Scientist: The target is a calcineurin-like phosphoesterase domain-containing protein from Brochothrix campestris, possibly a single domain.

Target sequence: MKLHVPVNQENFIFKTSDNVANEIVRFSEKVKKKTKSSTLVIPFITDLHLGLMPKNLKNLKKASYEHVENLVNVCRLIDHDLIIQNGDLNDGSSLELSDFWEGNEMYKRKMASIKKPVVNLRGNHDDNSLGDKYENNDLKKVATYSELKNFFFR

Starting binder: WYFEDDEDVDELLRILEAFMRRRRRRSKSRGSSSKIEVVALSSSPDGSSVAAVIVDDPSSRSEFAALLAILRASRDRKEEDRRERRRRR

Predicted structure:
Amino acid sequence: MKLHVPVNQENFIFKTSDNVANEIVRFSEKVKKKTKSSTLVIPFITDLHLGLMPKNLKNLKKASYEHVENLVNVCRLIDHDLIIQNGDLNDGSSLELSDFWEGNEMYKRKMASIKKPVVNLRGNHDDNSLGDKYENNDLKKVATYSELKNFFFR
Amino acid sequence: WYFEDDEDVDELLRILEAFMRRRRRRSKSRGSSSKIEVVALSSSPDGSSVAAVIVDDPSSRSEFAALLAILRASRDRKEEDRRERRRRR
């Protein structure tokens, strides 16, 4: 096991562990080496699966929140053009629709500090209607397309 | 933007082309060919990941269609891996 190496996080928007900060800095340096003024740079995040069940899966929910923060910190360090959220933002299995929207509110709040366009791609889990354990037709637990579109345009 | 299925692909491609044209105006390329690379941040055990797509000297719509195919394949592969882990429980 290597010793913990402090990393300067002054430019990070969200503070994190030194190990993660080191990975973010290393990643940003790799991107910078590959870019010039004509290069199109698109940070992206995929398969977050927010809104997991309340059992042990709450720890996975916190991990996915950290991945949003990692994306934001990366976007602070690199010259980029737009961001793509590549689908399956949500697990689609939240027991209460309020938990589903809490995750989306968190995502949108953290992403707002990135001052570049964000493209959100919808995955098949992202209306809270899917999953082996949670397939049901209770409309109180399903977000409509209109609600999702309006939420992400505002 | 918010896009929900394959029917929105052409609109997404038009958006990407607009960004490509802005970058191409800055190019002083000396005959570089276009290429697409993906640089990944280390992923966590939950399977989600942060990465960056780097398009050097973008020149055509087919490169952006390939980009979208790469993004979709990445999403589909992770979903398949997640299903397999659930079955193994």

All structures and outcomes here are computed, and none has been confirmed by experiment.

The first round mutates the binder with L16R and R23A. L16 rests on target L82, while R23 forms salt bridges with target D79 and D81 and hydrogen-bonds to the S37 and T39 backbone. What happens?

Colleague: The pair is predicted to be damaging, and the binder has no reliable placement. Removing those polar links or putting a charge beside a leucine could each be responsible.

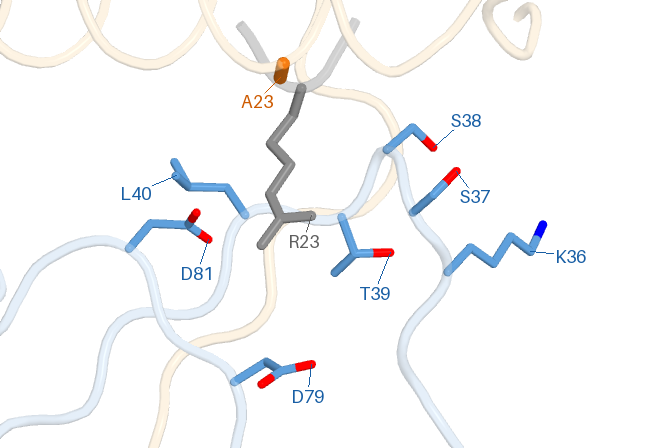
R23A near target S37, T39, D79 and D81, with the old side chain gray, the new one orange and target residues blue. Here and below, any dashes link polar atoms that lie close in one sampled model; the text goes by what most predictions agree on, which may be fewer bonds.

Scientist: What about R26E and A40W? R26 grazes target S37, and A40 grazes target F27.

Colleague: Computed binding holds steady, so the starting design remains the incumbent, the best so far. W40 reaches target F44 and T46, apparently without net benefit, and E26 stays peripheral.

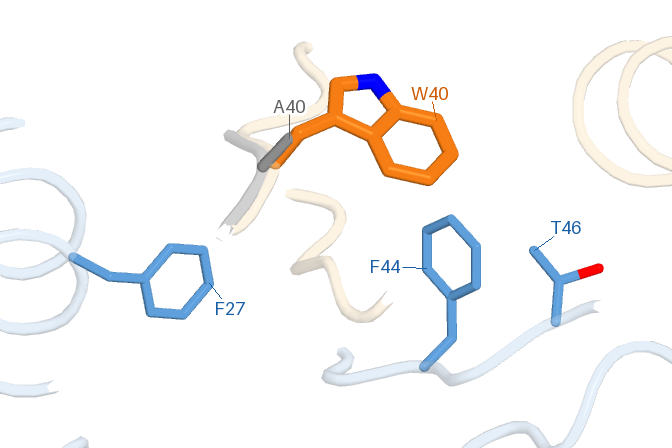
A40W with target F27, F44 and T46.

Scientist: Next come L12Y, R23P and L71M. Besides R23's polar network, that involves L12 against target V119, and binder L71 against target F44, I84 and N86.

Colleague: Predicted affinity decreases. Y12 adds target L121, but M71 loses I84 and P23 makes no lasting contact. Proline cannot form salt bridges and may also distort the first helix.

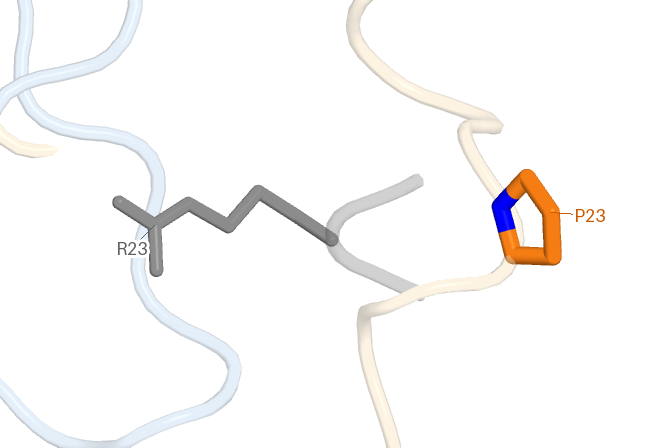
R23P, with the old binder laid onto the new pose.

Scientist: And R23E with S32V and S44D? Neither serine has a stable partner on the target.

Colleague: Computed binding goes down. None of the new residues holds a contact, and glutamate would probably be repelled by target D79 and D81. Each R23 replacement has had companions, but the shared pattern suggests that the arginine matters.

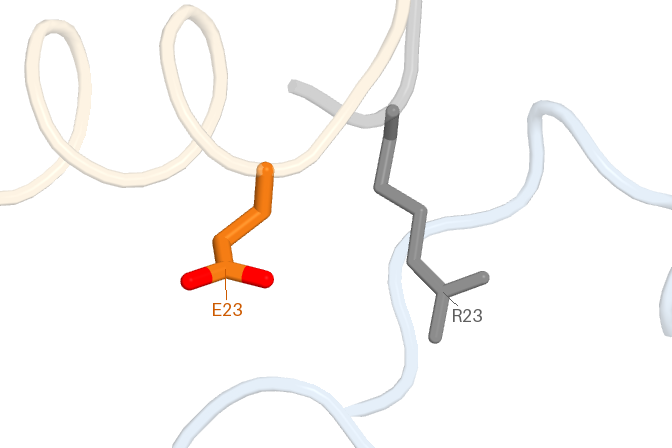
R23E, with the old binder laid onto the new pose.

Scientist: How do V50L and V55A fare? V50 touches target I45 and L71, and V55 meets target L40 through both side chain and backbone.

Colleague: They are predicted to be tolerated, leaving the incumbent in place. L50 keeps target L71 and trades I45 for F27 and N70. A55 retains the backbone hydrogen bonding, which may matter more than valine's bulk.

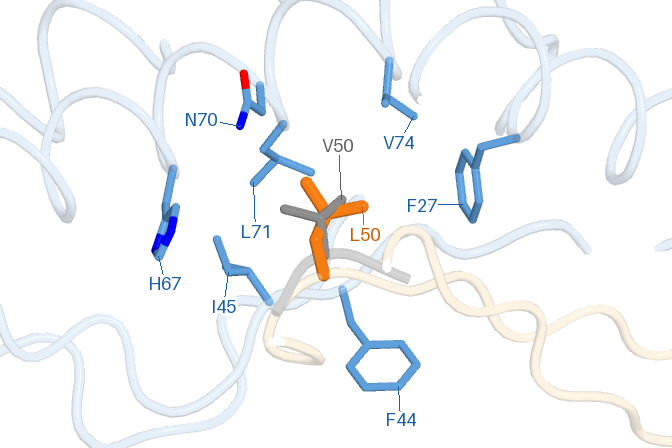
V50L with target F27, I45, N70 and L71.

Scientist: Now L41R and R75L. L41 lies against target E23, I24, F27 and N70, and R75 against target G87.

Colleague: This round is predicted to be damaging. R41 keeps only F27, and L75 has no steady partner. The largely hydrophobic patch under position 41 plausibly suits leucine better, though either mutation could contribute.

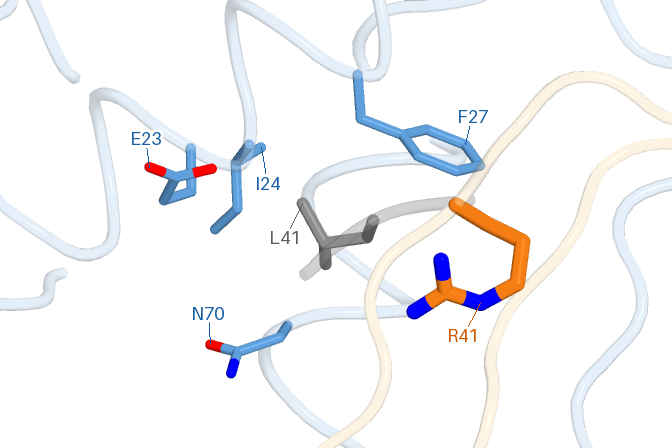
L41R with target E23, I24, F27 and N70.

Scientist: What of W1M, E4D and R89Q? W1 covers target P117 and V119 and pairs with the V118 and N120 backbone. E4 touches target Y145 and forms a salt bridge with R122, while R89 has no regular contact.

Colleague: Predicted affinity increases, and this becomes the incumbent. M1 gives up the ring's packing but adds backbone bonding to target F152. D4 keeps the salt bridge, and both it and binder D8 gain hydrogen bonds to target Y145. The smaller residues may let this end seat better, although no mutation is isolated.

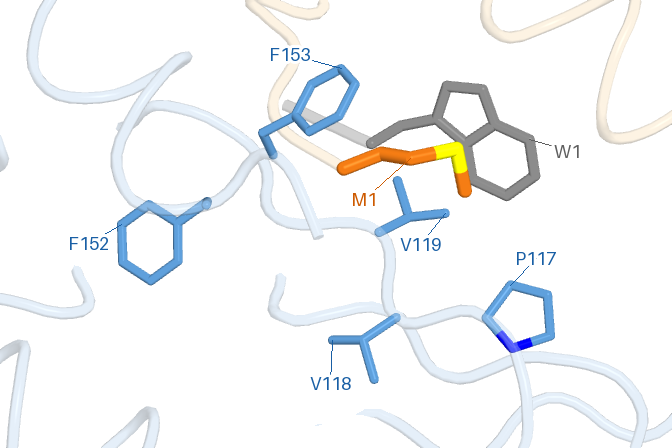
W1M with target P117, V118, V119 and F152.

Scientist: Then Y2G and L16H? Y2 nestles among target N120, R122, Y145, L148, K149 and F152, while L16 now only brushes target L82.

Colleague: Down goes computed binding. G2 merely skims target R122, H16 skims L40, and binder M1 loses its backbone bonds to V118 and N120. Removing the ring probably loosens the whole first strand, though H16 may share the blame.

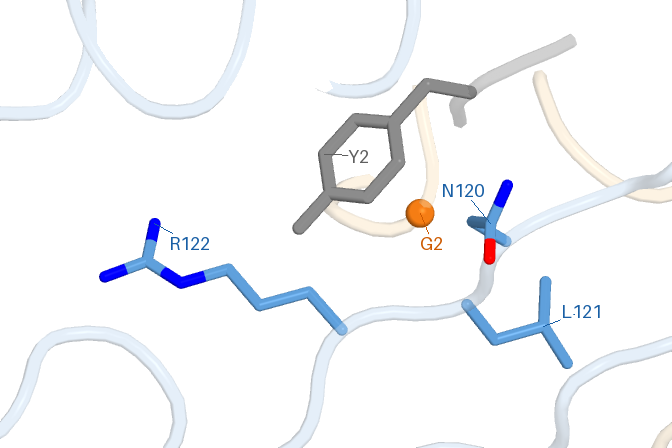
Y2G with target N120, L121 and R122, the old binder laid onto the new pose.

Scientist: Consider F3L and D5P. F3 touches target V119 and bonds to the N120 and R122 backbone, and D5 just reaches target L121.

Colleague: Together they are predicted to be advantageous and are carried forward. L3 preserves those contacts, while P5 settles against target L121 and R122. Proline may supply both nonpolar surface and rigidity where the strand ends.

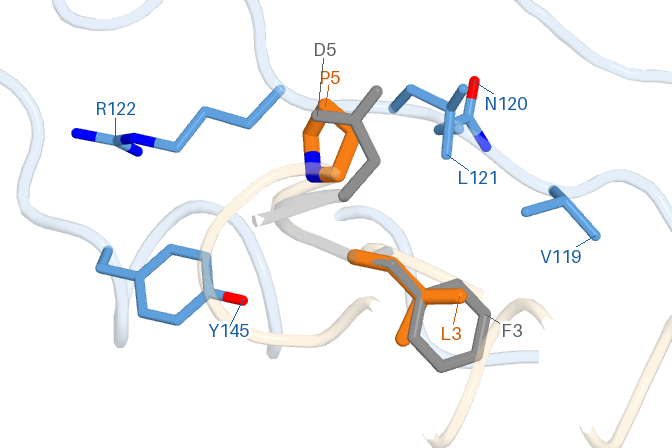
F3L and D5P with target V119, N120, L121 and R122.

Scientist: How about D4Y, I15F and A51F? D4 engages target R122 and Y145, I15 lightly contacts target L82, and A51 pairs with target F44.

Colleague: The result is a decrease in predicted affinity. F15 reaches target P117 and F51 adds T46, but Y4 loses the R122 salt bridge, and the hydrogen bonds to Y145 disappear. The added aromatic surface seemingly fails to compensate.

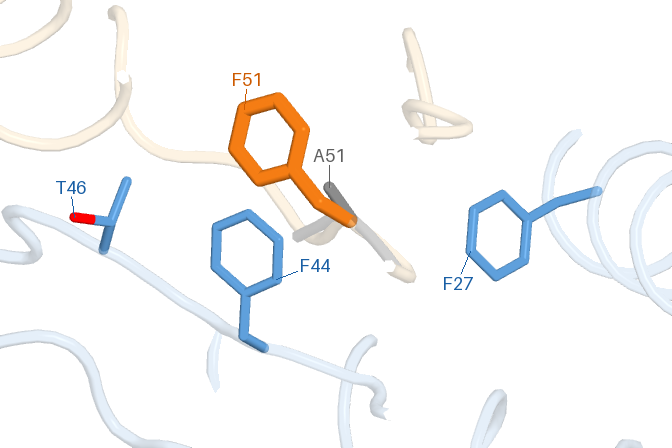
A51F with target F27, F44 and T46.

Scientist: Take R75N and R82L. R75 now touches target T46 and hydrogen-bonds to N86, and R82 hydrogen-bonds to target H49.

Colleague: Predicted affinity is about level, so neither is kept. N75 makes only glancing contacts, and L82 still leans on target H49. These arginines' hydrogen bonds appear dispensable.

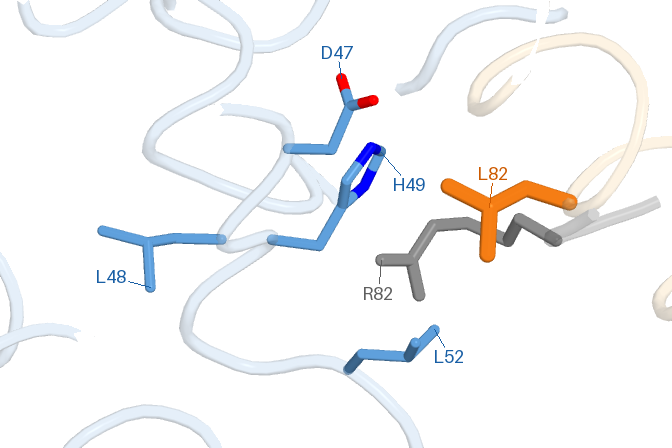
R82L with target D47, L48, H49 and L52.

Scientist: What follows from S42E, D56Y and K78T? S42 grazes target E23, D56 forms a salt bridge with target K36 and a hydrogen bond with T39, and K78 lies along target T46 and D47.

Colleague: The combination is predicted to be damaging. Y56 exchanges its polar links for contact with target L40, T78 keeps only D47, and E42 has no partner. Losing the charge pairing with K36 is one plausible cause.

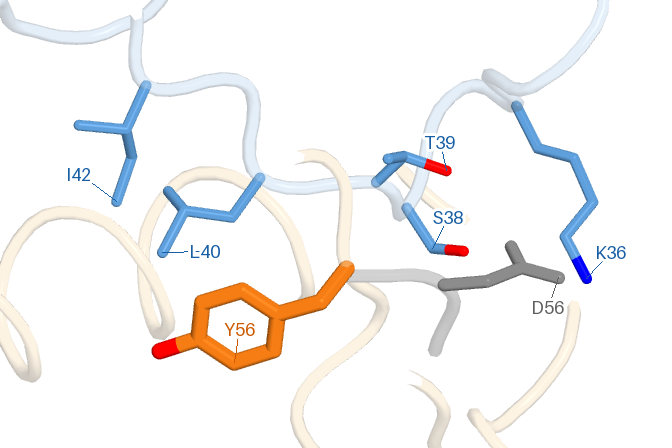
D56Y with target K36, T39 and L40.

Scientist: And S49H with K78R? S49 touches target I45 and H67 and bonds to the T46 backbone, while K78 still meets T46 and D47.

Colleague: Both are predicted to be tolerated, and the incumbent stays. H49 preserves the backbone pairing and adds a hydrogen bond to target D47. R78 loses target T46 as T78 did, so that contact alone probably doesn't explain the previous round.

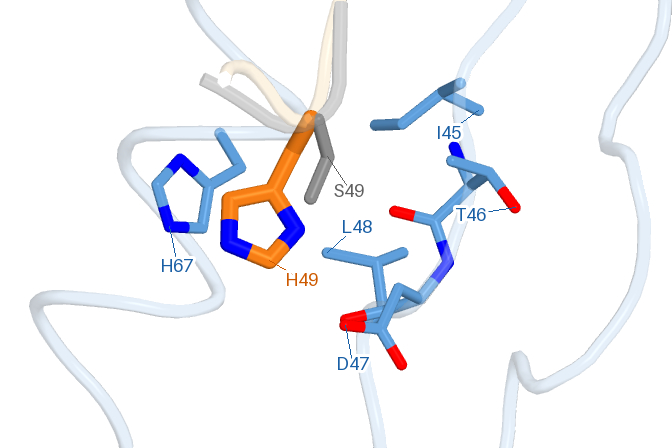
S49H with target I45, T46, D47 and H67.

Scientist: Next, S48Q and V50I. S48 hydrogen-bonds to target H67, and V50 sits against target I45 and L71.

Colleague: Computed binding goes up, giving a new incumbent. Q48 lies against target H67 and hydrogen-bonds to N70. I50 adds target N70 while keeping I45, which leucine had lost. Isoleucine's strand-friendly branching may help, as may glutamine's reach.

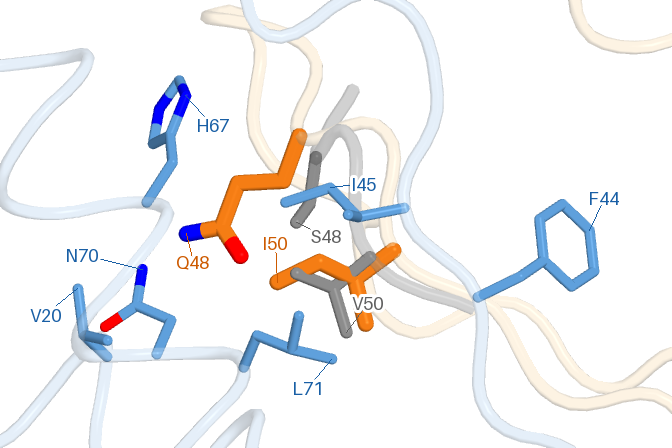
V50I and S48Q with target I45, H67, N70 and L71.

Scientist: What about I54R and E63D? I54 contacts target V31 and K34, and E63 has no consistent partner.

Colleague: These are predicted to be advantageous and are kept. R54 still touches target V31, adds T39, and hydrogen-bonds to the backbone of K30, V31 and K33. It probably caps the exposed carbonyls at that helix's end. D63 stays off the interface, making R54 the likelier contributor, though it isn't tested alone.

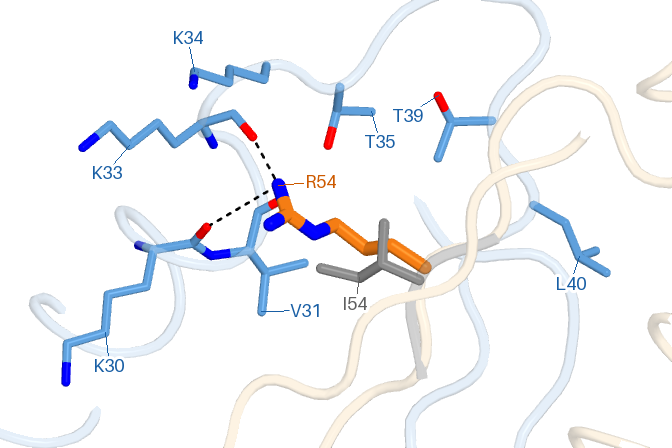
I54R with target K30, V31, K33 and T39.

Scientist: Which design comes out best?

Colleague: That one, with a confidently modelled interface and predicted binding far above the start. It carries W1M, F3L, E4D, D5P, S48Q, V50I, I54R, E63D and R89Q.

Final binder: MYLDPDEDVDELLRILEAFMRRRRRRSKSRGSSSKIEVVALSSSPDGQSIAAVRVDDPSSRSDFAALLAILRASRDRKEEDRRERRRRQ

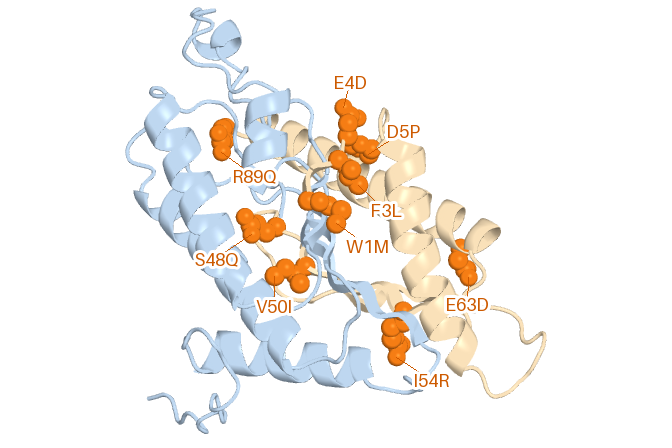
The final complex, with the target pale blue, the binder pale orange and side chains that differ from the start as orange spheres.

Scientist: So what does this target want from a binder?

Colleague: The predictions favor backbone pairing along separate target strands: binder residues 1 to 3 with target V118 to R122, and binder residues 49 to 55 with target L40 to T46. Around the first, they favor methionine at 1, tyrosine at 2, leucine at 3, aspartate at 4 and proline at 5. Around the second, they favor glutamine at 48, isoleucine at 50, arginine at 54 for the target's helix end, and aspartate at 56 near target K36. Binder R23 suits target D79 and D81, while binder L41 and L71 suit the hydrophobic patches at target F27 and F44.

They argue against replacing R23, stripping the ring from position 2, putting charge at 41, or swapping the aspartates at 4 and 56 for aromatics. Because the mutations came in groups, each single-position preference remains an inference.